# Minibinder interface with Defective in cullin neddylation protein

The target is Defective in cullin neddylation protein, from Embryophyta.

Target sequence: MRRSSTKKTGQPASTASLTSSASDPFRSASSKASSKELERIDQLFYTYSDGSSGLIDPEGIEALCSDMEVDHTDVRILMLAWKMRAERQGYFTLDEWRRGLKSLRADTVSKLKKALPELEKEVRRPSNFVDFHAYSFRYCLTEEKQKSIDIESICELLDLVLGSLYRAQVDYFVEYLKTQTDYKVVNMDQWMGFLRFCNEISFPDFGNYNPELAWPLILDNFVEWMREKQG

Starting binder sequence: VRDAFLAELYDLAGDFRRARGRSPFSFFRFYYFFKKLKELLSSSSDESEEAIIEALSDHVPYTPRLEEFIRKYFGEEFLERFLEYRRR

Folding the sequences together gives this model.
Amino acid sequence: MRRSSTKKTGQPASTASLTSSASDPFRSASSKASSKELERIDQLFYTYSDGSSGLIDPEGIEALCSDMEVDHTDVRILMLAWKMRAERQGYFTLDEWRRGLKSLRADTVSKLKKALPELEKEVRRPSNFVDFHAYSFRYCLTEEKQKSIDIESICELLDLVLGSLYRAQVDYFVEYLKTQTDYKVVNMDQWMGFLRFCNEISFPDFGNYNPELAWPLILDNFVEWMREKQG
Amino acid sequence: VRDAFLAELYDLAGDFRRARGRSPFSFFRFYYFFKKLKELLSSSSDESEEAIIEALSDHVPYTPRLEEFIRKYFGEEFLERFLEYRRR
């Protein structure tokens, strides 16, 4: 209940209320804290970026991994790239970096390292994992017009992305891929089909697998190979 | 001295050809390889650059990524010499 200002000049137009536009201190303080966070996020980017390109490049990613004490082949580096929606393998733009680090509330390397468990949990949510799985395939498409990935690279990606959730399925499918001679590459439809297969099909009996459904042929062949191996 | 250079160069090129980059991290395989080539060239002569061009041509499959790393670490003039060598 504040009415002191009319006493002075009687100008009720609440010029006083305009002066009380001295503002909500909470909002001012909150906005200032957010600006400082963004400034530190940008400063951290410039620590790792290449001055001539304006990008974090492979050298910068190596330095970042070293400072986070994370192996540079750790799946969590790919999860960071996913969080940034990074498009080019081995590079981060400033916008990608801002997107990822702001979302993780990480404006120091220490905070970024400590955010990794939360990021892993986020990636493991079912709808997010479908998106991350698809992203990991796209991230490996490094040449213009490339739409498929060679068998050896796919086997590495299977181990990295699906190995912790579907260890047995991955181990057998990798064995199949390495011993068969019909497929030289895997495309996105086959890659996504395998995740769906892991989620939906009884393993190792394949009791609910129906080859008359719209499964990629590579999975029909995998199931037949498994039945012969089991037999 | 020169024999030591060539031995190390061909060891690096052989190691690169045999190495498997963990997809999606294959960019590190290229990064480490070119970093070591650049260090090796740091006391270089024109003969040293020619040997690197030959090793790259003999042991590394051509891709646009290879061009980008050559351009980044050795520059445009070196890249033009590499492309000219390959056309022969």
């Amino acid at each position: 209940m504040r009415r002191s200002s009319t006493k002075k000049t009687g100008q009720p137009a609440s010029t006083a209320s305009l002066t009380s536009s001295a503002s909500d201190p909470f909002r001012s303080a909150s906005s200032k804290a957010s600006s400082k966070e963004l400034e530190r996020i940008d400063q951290l980017f410039y620590t790792y970026s290449d001055g001539s390109s304006g990008l974090i490049d492979p050298e910068g990613i190596e330095a970042l991994c070293s400072d986070m004490e994370v192996d540079h082949t750790d799946v969590r580096i790919l999860m960071l790239a996913w969080k940034m929606r990074a498009e080019r393998q081995g590079y981060f733009t400033l916008d990608e970096w801002r997107r990822g680090l702001k979302s993780l509330r990480a404006d120091t390397v220490s905070k970024l390292k400590k955010a990794l468990p939360e990021l892993e949990k986020e990636v493991r949510r079912p709808s997010n994992f479908v998106d991350f799985h698809a992203y990991s395939f796209r991230y490996c498409l490094t040449e213009e017009k490339q739409k498929s990935i060679d068998i050896e690279s796919i086997c590495e990606l299977l181990d990295l992305v699906l190995g912790s959730l579907y260890r047995a399925q991955v181990d057998y499918f990798v064995e199949y891929l390495k011993t068969q001679t019909d497929y030289k590459v895997v495309n996105m439809d086959q890659w996504m089909g395998f995740l769906r297969f892991c989620n939906e099909i009884s393993f190792p009996d394949f009791g609910n697998y129906n080859p008359e459904l719209a499964w990629p042929l590579i999975l029909d062949n995998f199931v037949e190979w498994m039945r012969e191996k089991q037999g | 001295v020169r024999d030591a250079f060539l031995a190390e160069l061909y060891d690096l090129a052989g190691d690169f050809r045999r190495a498997r980059g963990r997809s999606p991290f294959s960019f590190f395989r290229f990064y480490y390889f070119f970093k070591k080539l650049k260090e090796l060239l740091s006391s270089s002569s024109d003969e040293s650059e020619e040997a690197i061009i030959e090793a790259l041509s003999d042991h590394v499959p051509y891709t646009p990524r290879l061009e980008e790393f050559i351009r980044k670490y050795f520059g445009e003039e070196f890249l033009e010499r590499f492309l000219e060598y390959r056309r022969r």

All structures and outcomes here come from computation, not from measurement.

## Helix 4 and the loop before helix 2

Incorporating R65F is predicted to leave affinity about the same. The binder's helix 4 arginine hydrogen bonds to target Q89 and rests against T142. Phenylalanine gives up the bond but touches both residues, apparently an even trade. The starting sequence remains the working design.

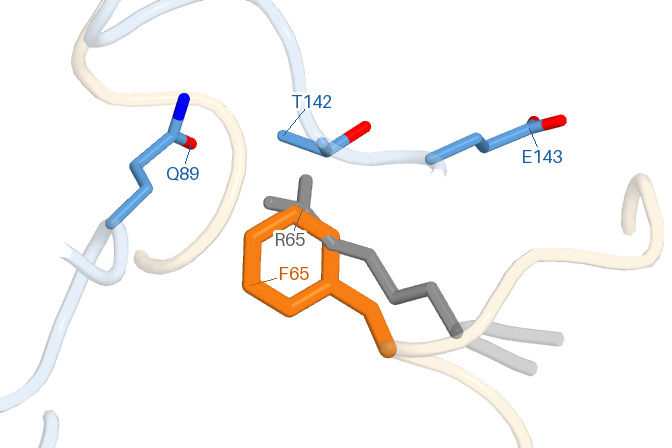
R65F beside target Q89, T142 and E143, with the old side chain in gray, the new one in orange and target residues in blue. Each close-up shows one of several predicted models, with close polar atoms joined by dashes; the description keeps to bonds found in a majority of the models.

The R20L+S23A+F25D variant is predicted to be a far weaker binder than the working design, and it cannot be placed reliably on the target. In the original loop, R20 forms a salt bridge with target E152, S23 meets target S153 and E156, and F25 lies against target T73, D74, I77 and L160. Leucine cannot keep the bridge, and aspartate probably suits a partly hydrophobic, partly acidic surface poorly.

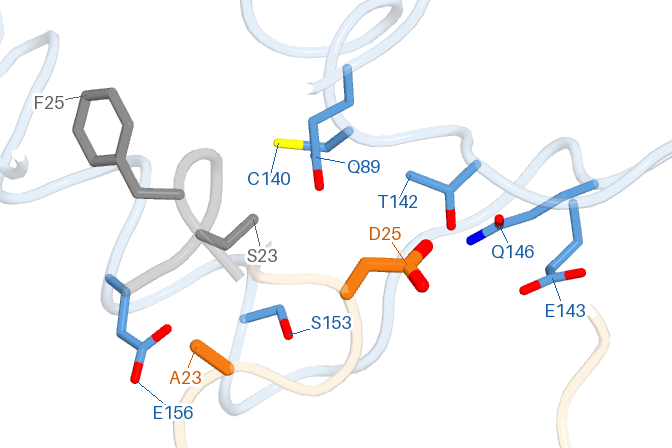
F25D and S23A, laid onto the working design's pose, near target Q89, C140, S153 and E156.

## Helices 2 and 4

With F28Y+E68K+K72R applied, predicted binding is greatly reduced, and no dependable pose emerges. Binder F28 normally contacts target I61, E62 and H72. On helix 4, E68 pairs with target R88, and K72 with target D50 and D57. Reversing the charge opposite R88 is a plausible cost, but this design does not separate the mutations.

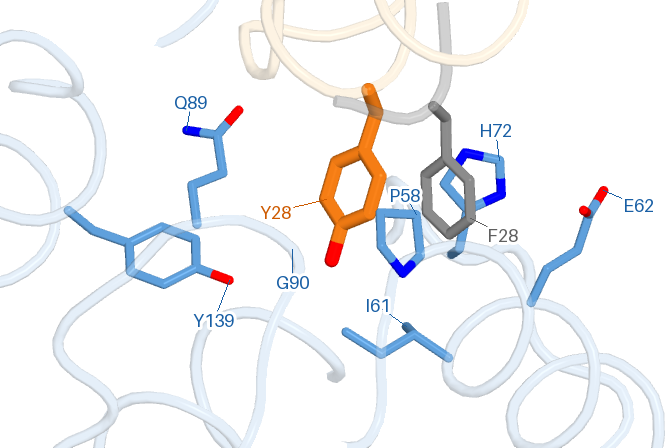
F28Y among target P58, I61, E62 and H72.

In silico, F28Y+Y32F+R65M should lower affinity for the target. Binder Y28 keeps target H72 but exchanges I61 and E62 for G90. Binder F32 lacks the hydroxyl for a hydrogen bond to target E62, and neither M65 nor the binder's unchanged S26 now bonds to target Q89. Binder F27 also shifts from target I61 to Y91. Lost hydrogen bonds and altered packing may both contribute.

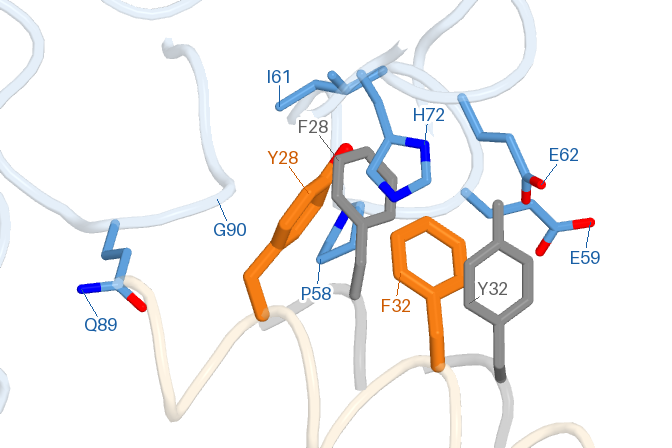
F28Y and Y32F with target I61, E62, H72 and G90.

## Helix 2 and its preceding loop

For P24H+F25M+K35R, the predicted consequence is much worse binding, with the pose left uncertain. Binder P24 ordinarily nestles among target L78, Y139, C140, L157 and L160, a hydrophobic site that may not accept a larger, polar histidine. The design also removes the neighboring F25 ring, while K35R preserves the charge at a position that only grazes target E62.

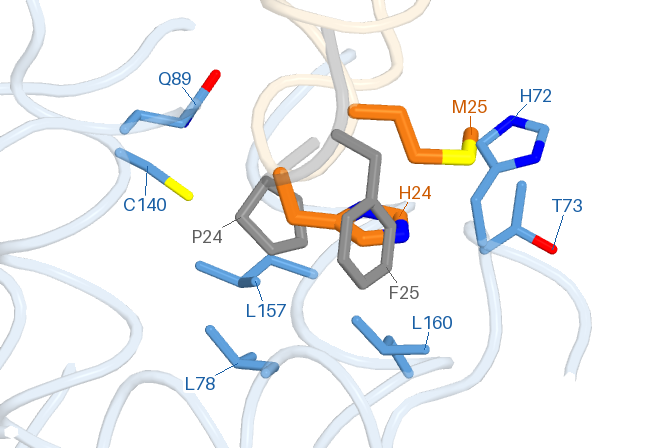
P24H and F25M near target T73, L78, C140, L157 and L160.

Incorporating K35P is expected to reduce affinity sharply. The binder has no reliable placement, which the lysine's marginal contact with target E62 does not explain. Proline lacks a backbone amide hydrogen and probably distorts helix 2, which carries several interface aromatics.

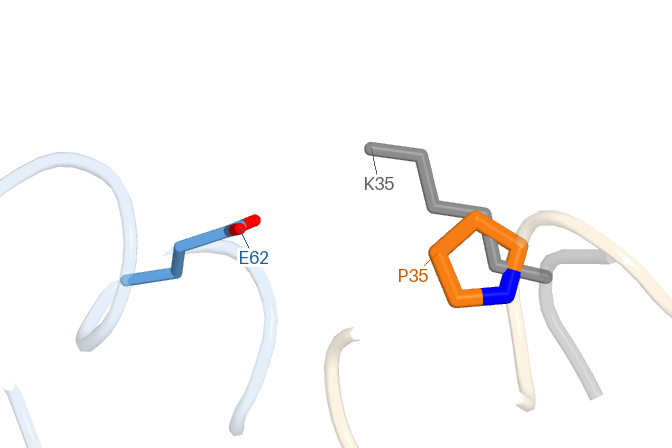
K35P, laid onto the working design's pose, beside target E62.

The F25S+F27H+R65L variant is modelled as a much weaker binder than the working design, without a trustworthy pose. Serine removes the ring that meets target I77 and L160. Histidine puts a more polar ring beside target P58, I61, Q89 and G90, and leucine cannot make arginine's hydrogen bond to Q89. Since R65F tolerates losing that bond, suspicion falls more on the other two mutations.

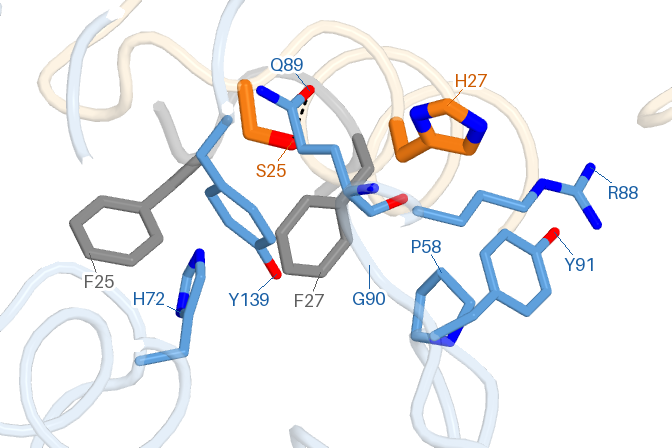
F27H and F25S with target P58, H72, Q89 and G90.

With R20H+P24I+Y32A applied, computed binding falls steeply and the binder's position becomes unclear. The design removes the arginine that pairs with target E152, the proline seated by target L157 and L160, and the tyrosine that bonds to target E62. Any of these losses could matter, and replacing proline may also loosen the loop.

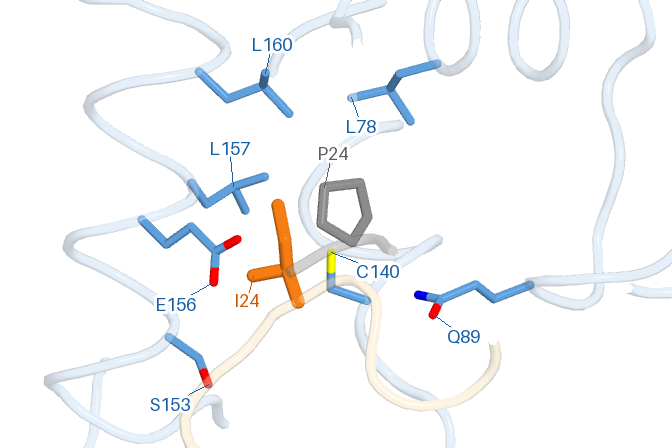
P24I among target L78, C140, E156, L157 and L160.

In silico, Y31G should lower affinity severely. Binder Y31 covers target P58, E59 and E62 and hydrogen bonds to E62, whereas the glycine variant finds no convincing pose. Glycine offers no side chain for these contacts and may also destabilize helix 2.

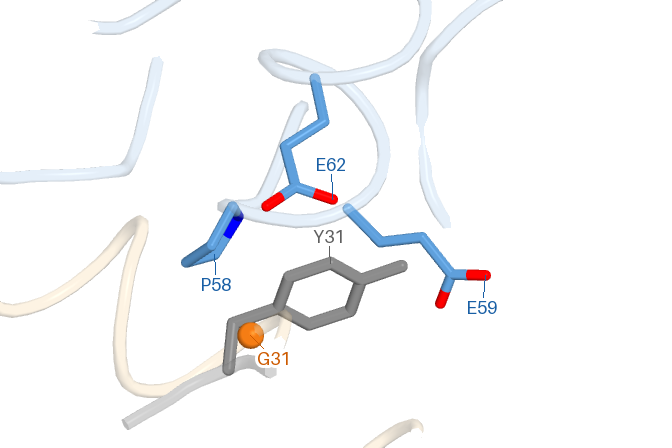
Y31G opposite target P58, E59 and E62.

## The loops and neighboring helices

For R22S, the predicted consequence is improved binding. The long loop arginine only brushes target T73, E156 and L160. Serine instead sits against target C140 and I149, hydrogen bonds to Q146, and makes backbone hydrogen bonds with D150 and S153. Binder S23 gains bonds to target S153 and E156, although binder S26 loses its bond to target Q89. A small polar residue seems to let the loop settle closer. This becomes the working design.

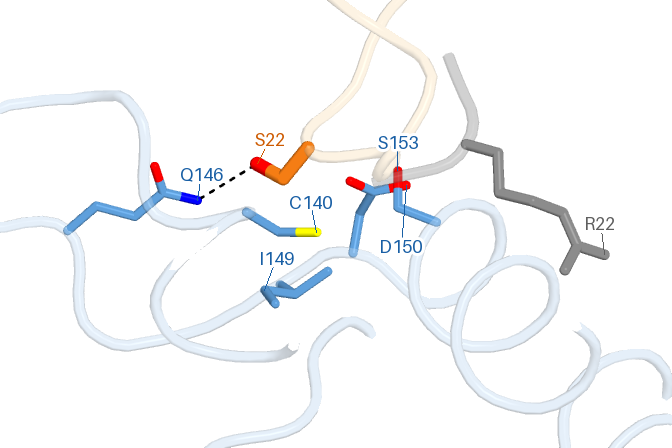
R22S, with the old binder laid onto the new pose, beside target C140, Q146, I149, D150 and S153.

Incorporating T63S is predicted to make little difference to affinity. Without threonine's methyl group, this loop residue hardly reaches target E143, and binder R65 loses contact with target T142. Both contacts appear dispensable here. The working design keeps R22S alone.

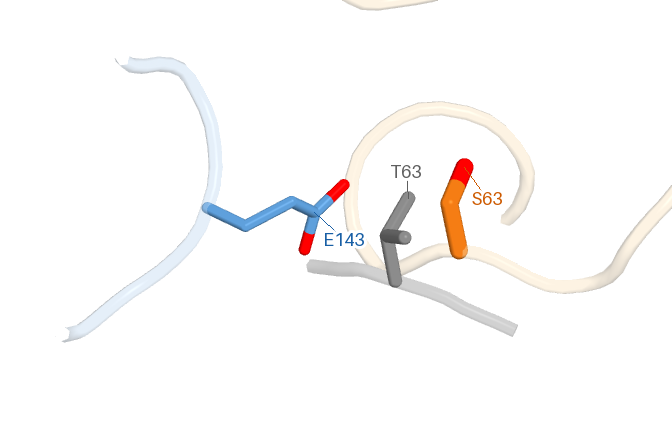
T63S next to target E143.

The F27A+T63S+R65F variant is predicted to be a stronger binder than the working design. Binder A27 gives up target P58, I61 and G90 but retains the backbone hydrogen bond to Q89. Binder F65 lies against target Q89, Y91 and T142, while S63 only skims target E143. Elsewhere in the binder, S26 gains a backbone bond to target Q89, F28 reaches target P58, and P24 reaches target E156.

T63S and R65F are each about neutral alone, and F27A is not tested alone, so no single mutation earns the credit. Removing one ring near target Q89 may make room for the other. The working design now carries all three along with R22S.

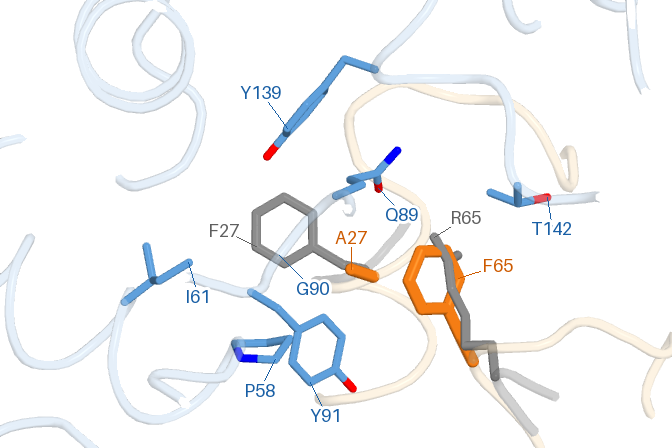
F27A and R65F around target P58, Q89, Y91 and T142.

With L12I+Y32H+D46E applied, binding is expected to be reduced. Binder positions 12, in helix 1, and 46, in a loop, make no lasting target contact before or after. Binder H32 still bonds to target E62 but no longer touches target H72. Binder Y31 also loses its bond to E62, and P24 its contact with target E156. The smaller ring may fill this site less well, though effects of the other mutations on the fold remain possible.

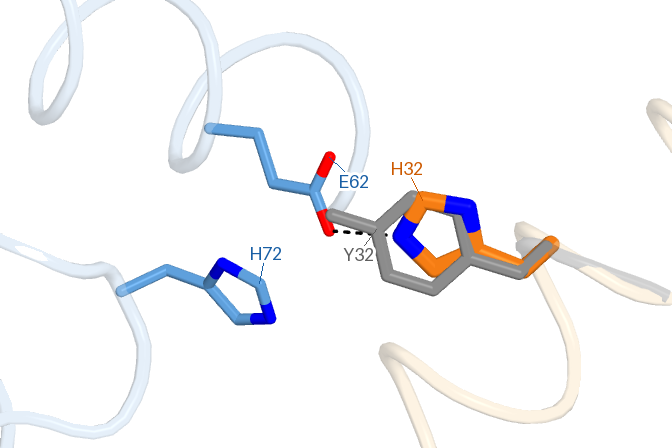
Y32H beside target E62 and H72.

In silico, R20E+P24K+F69I should lower affinity by a wide margin. Binder R20 by now rests on target D150, and F69 in helix 4 on target P58, but neither replacement holds a steady contact. Binder K24 keeps target E156 and L160 while losing C140 and L157, and binder S22 lets go of target Q146 and I149. New contacts from binder F25 and Y73 do not make up the difference. Lysine in proline's hydrophobic site and glutamate near an acidic patch are both plausible causes.

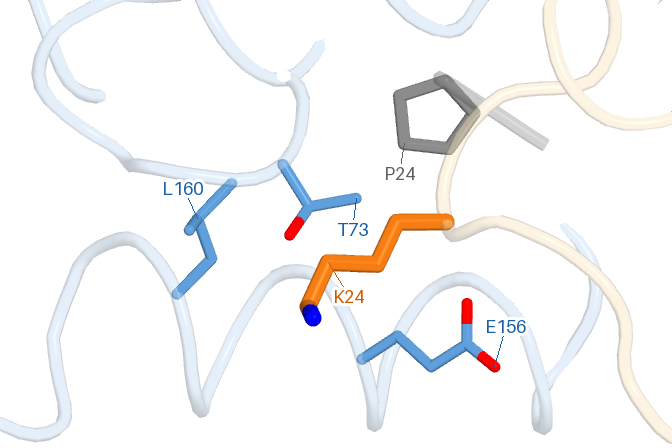
P24K, with the old binder laid onto the new pose, near target T73, E156 and L160.

## The target's acidic surface from D50 to E62

For K72R, the predicted consequence is far worse binding. The helix 4 lysine forms salt bridges with target D50, D57 and E59, while arginine makes no stable target contact. Binder Y31, P64 and F65 each lose an interaction too. The charge is unchanged, so this acidic cluster probably suits lysine's compact ammonium group better than a broad guanidinium. The same mutation may have contributed to the F28Y+E68K+K72R result.

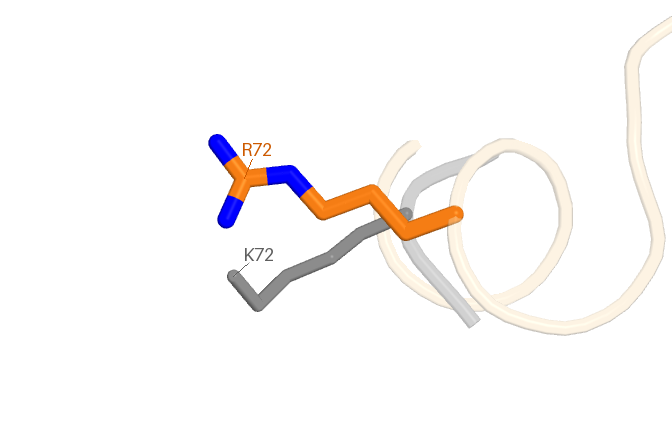
K72R, with the old binder laid onto the new pose and no target residue near enough to draw.

Incorporating Y31H is predicted to reduce affinity. Histidine keeps the contacts with target P58 and E59 and the hydrogen bond to E62, but no longer lies against E62. Neighboring binder Y32 loses both its bond and its packing there, and binder P24 parts from target E156. Tyrosine's longer ring may help hold this side of helix 2 in place.

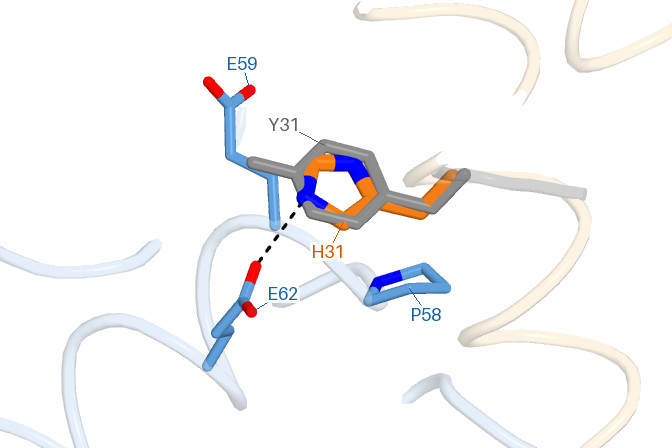
Y31H facing target P58, E59 and E62.

## The whole interface

The best design overall is R22S+F27A+T63S+R65F. It is predicted to bind far better than the starting sequence, and its interface is modelled with confidence.

Final binder sequence: VRDAFLAELYDLAGDFRRARGSSPFSAFRFYYFFKKLKELLSSSSDESEEAIIEALSDHVPYSPFLEEFIRKYFGEEFLERFLEYRRR

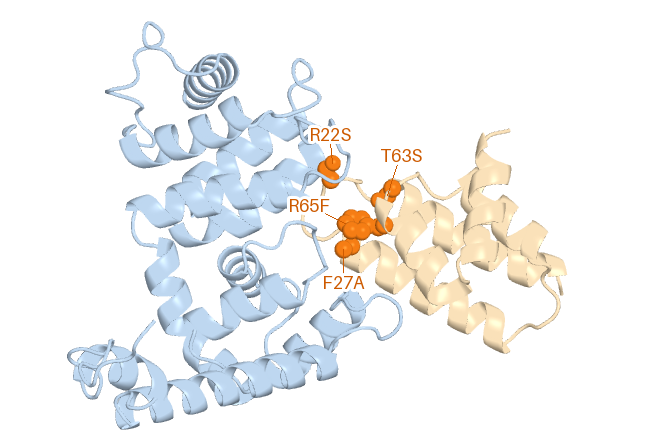
The final complex, with the target in pale blue, the binder in pale orange and the side chains changed by R22S+F27A+T63S+R65F as orange spheres.

The predictions favor a binder loop with a small polar residue at 22 facing target Q146, proline at 24 against target C140, L157 and L160, and probably a hydrophobic ring at 25. On helix 2, they favor backbone bonds from 26 and 27 to target Q89, phenylalanine at 28 by target I61, and tyrosines at 31 and 32 around target E62. Alanine at 27 does well in combination with serine at 63 and phenylalanine at 65. On helix 4, they favor lysine specifically at 72 for the acidic cluster, with E68 retained opposite target R88 and F69 against target P58.

Single mutations argue against glycine or histidine at binder position 31, proline at 35 and arginine at 72. Replacing binder P24, F25, F28 or Y32 also looks unfavorable in the predictions, although that evidence comes only from combined mutations.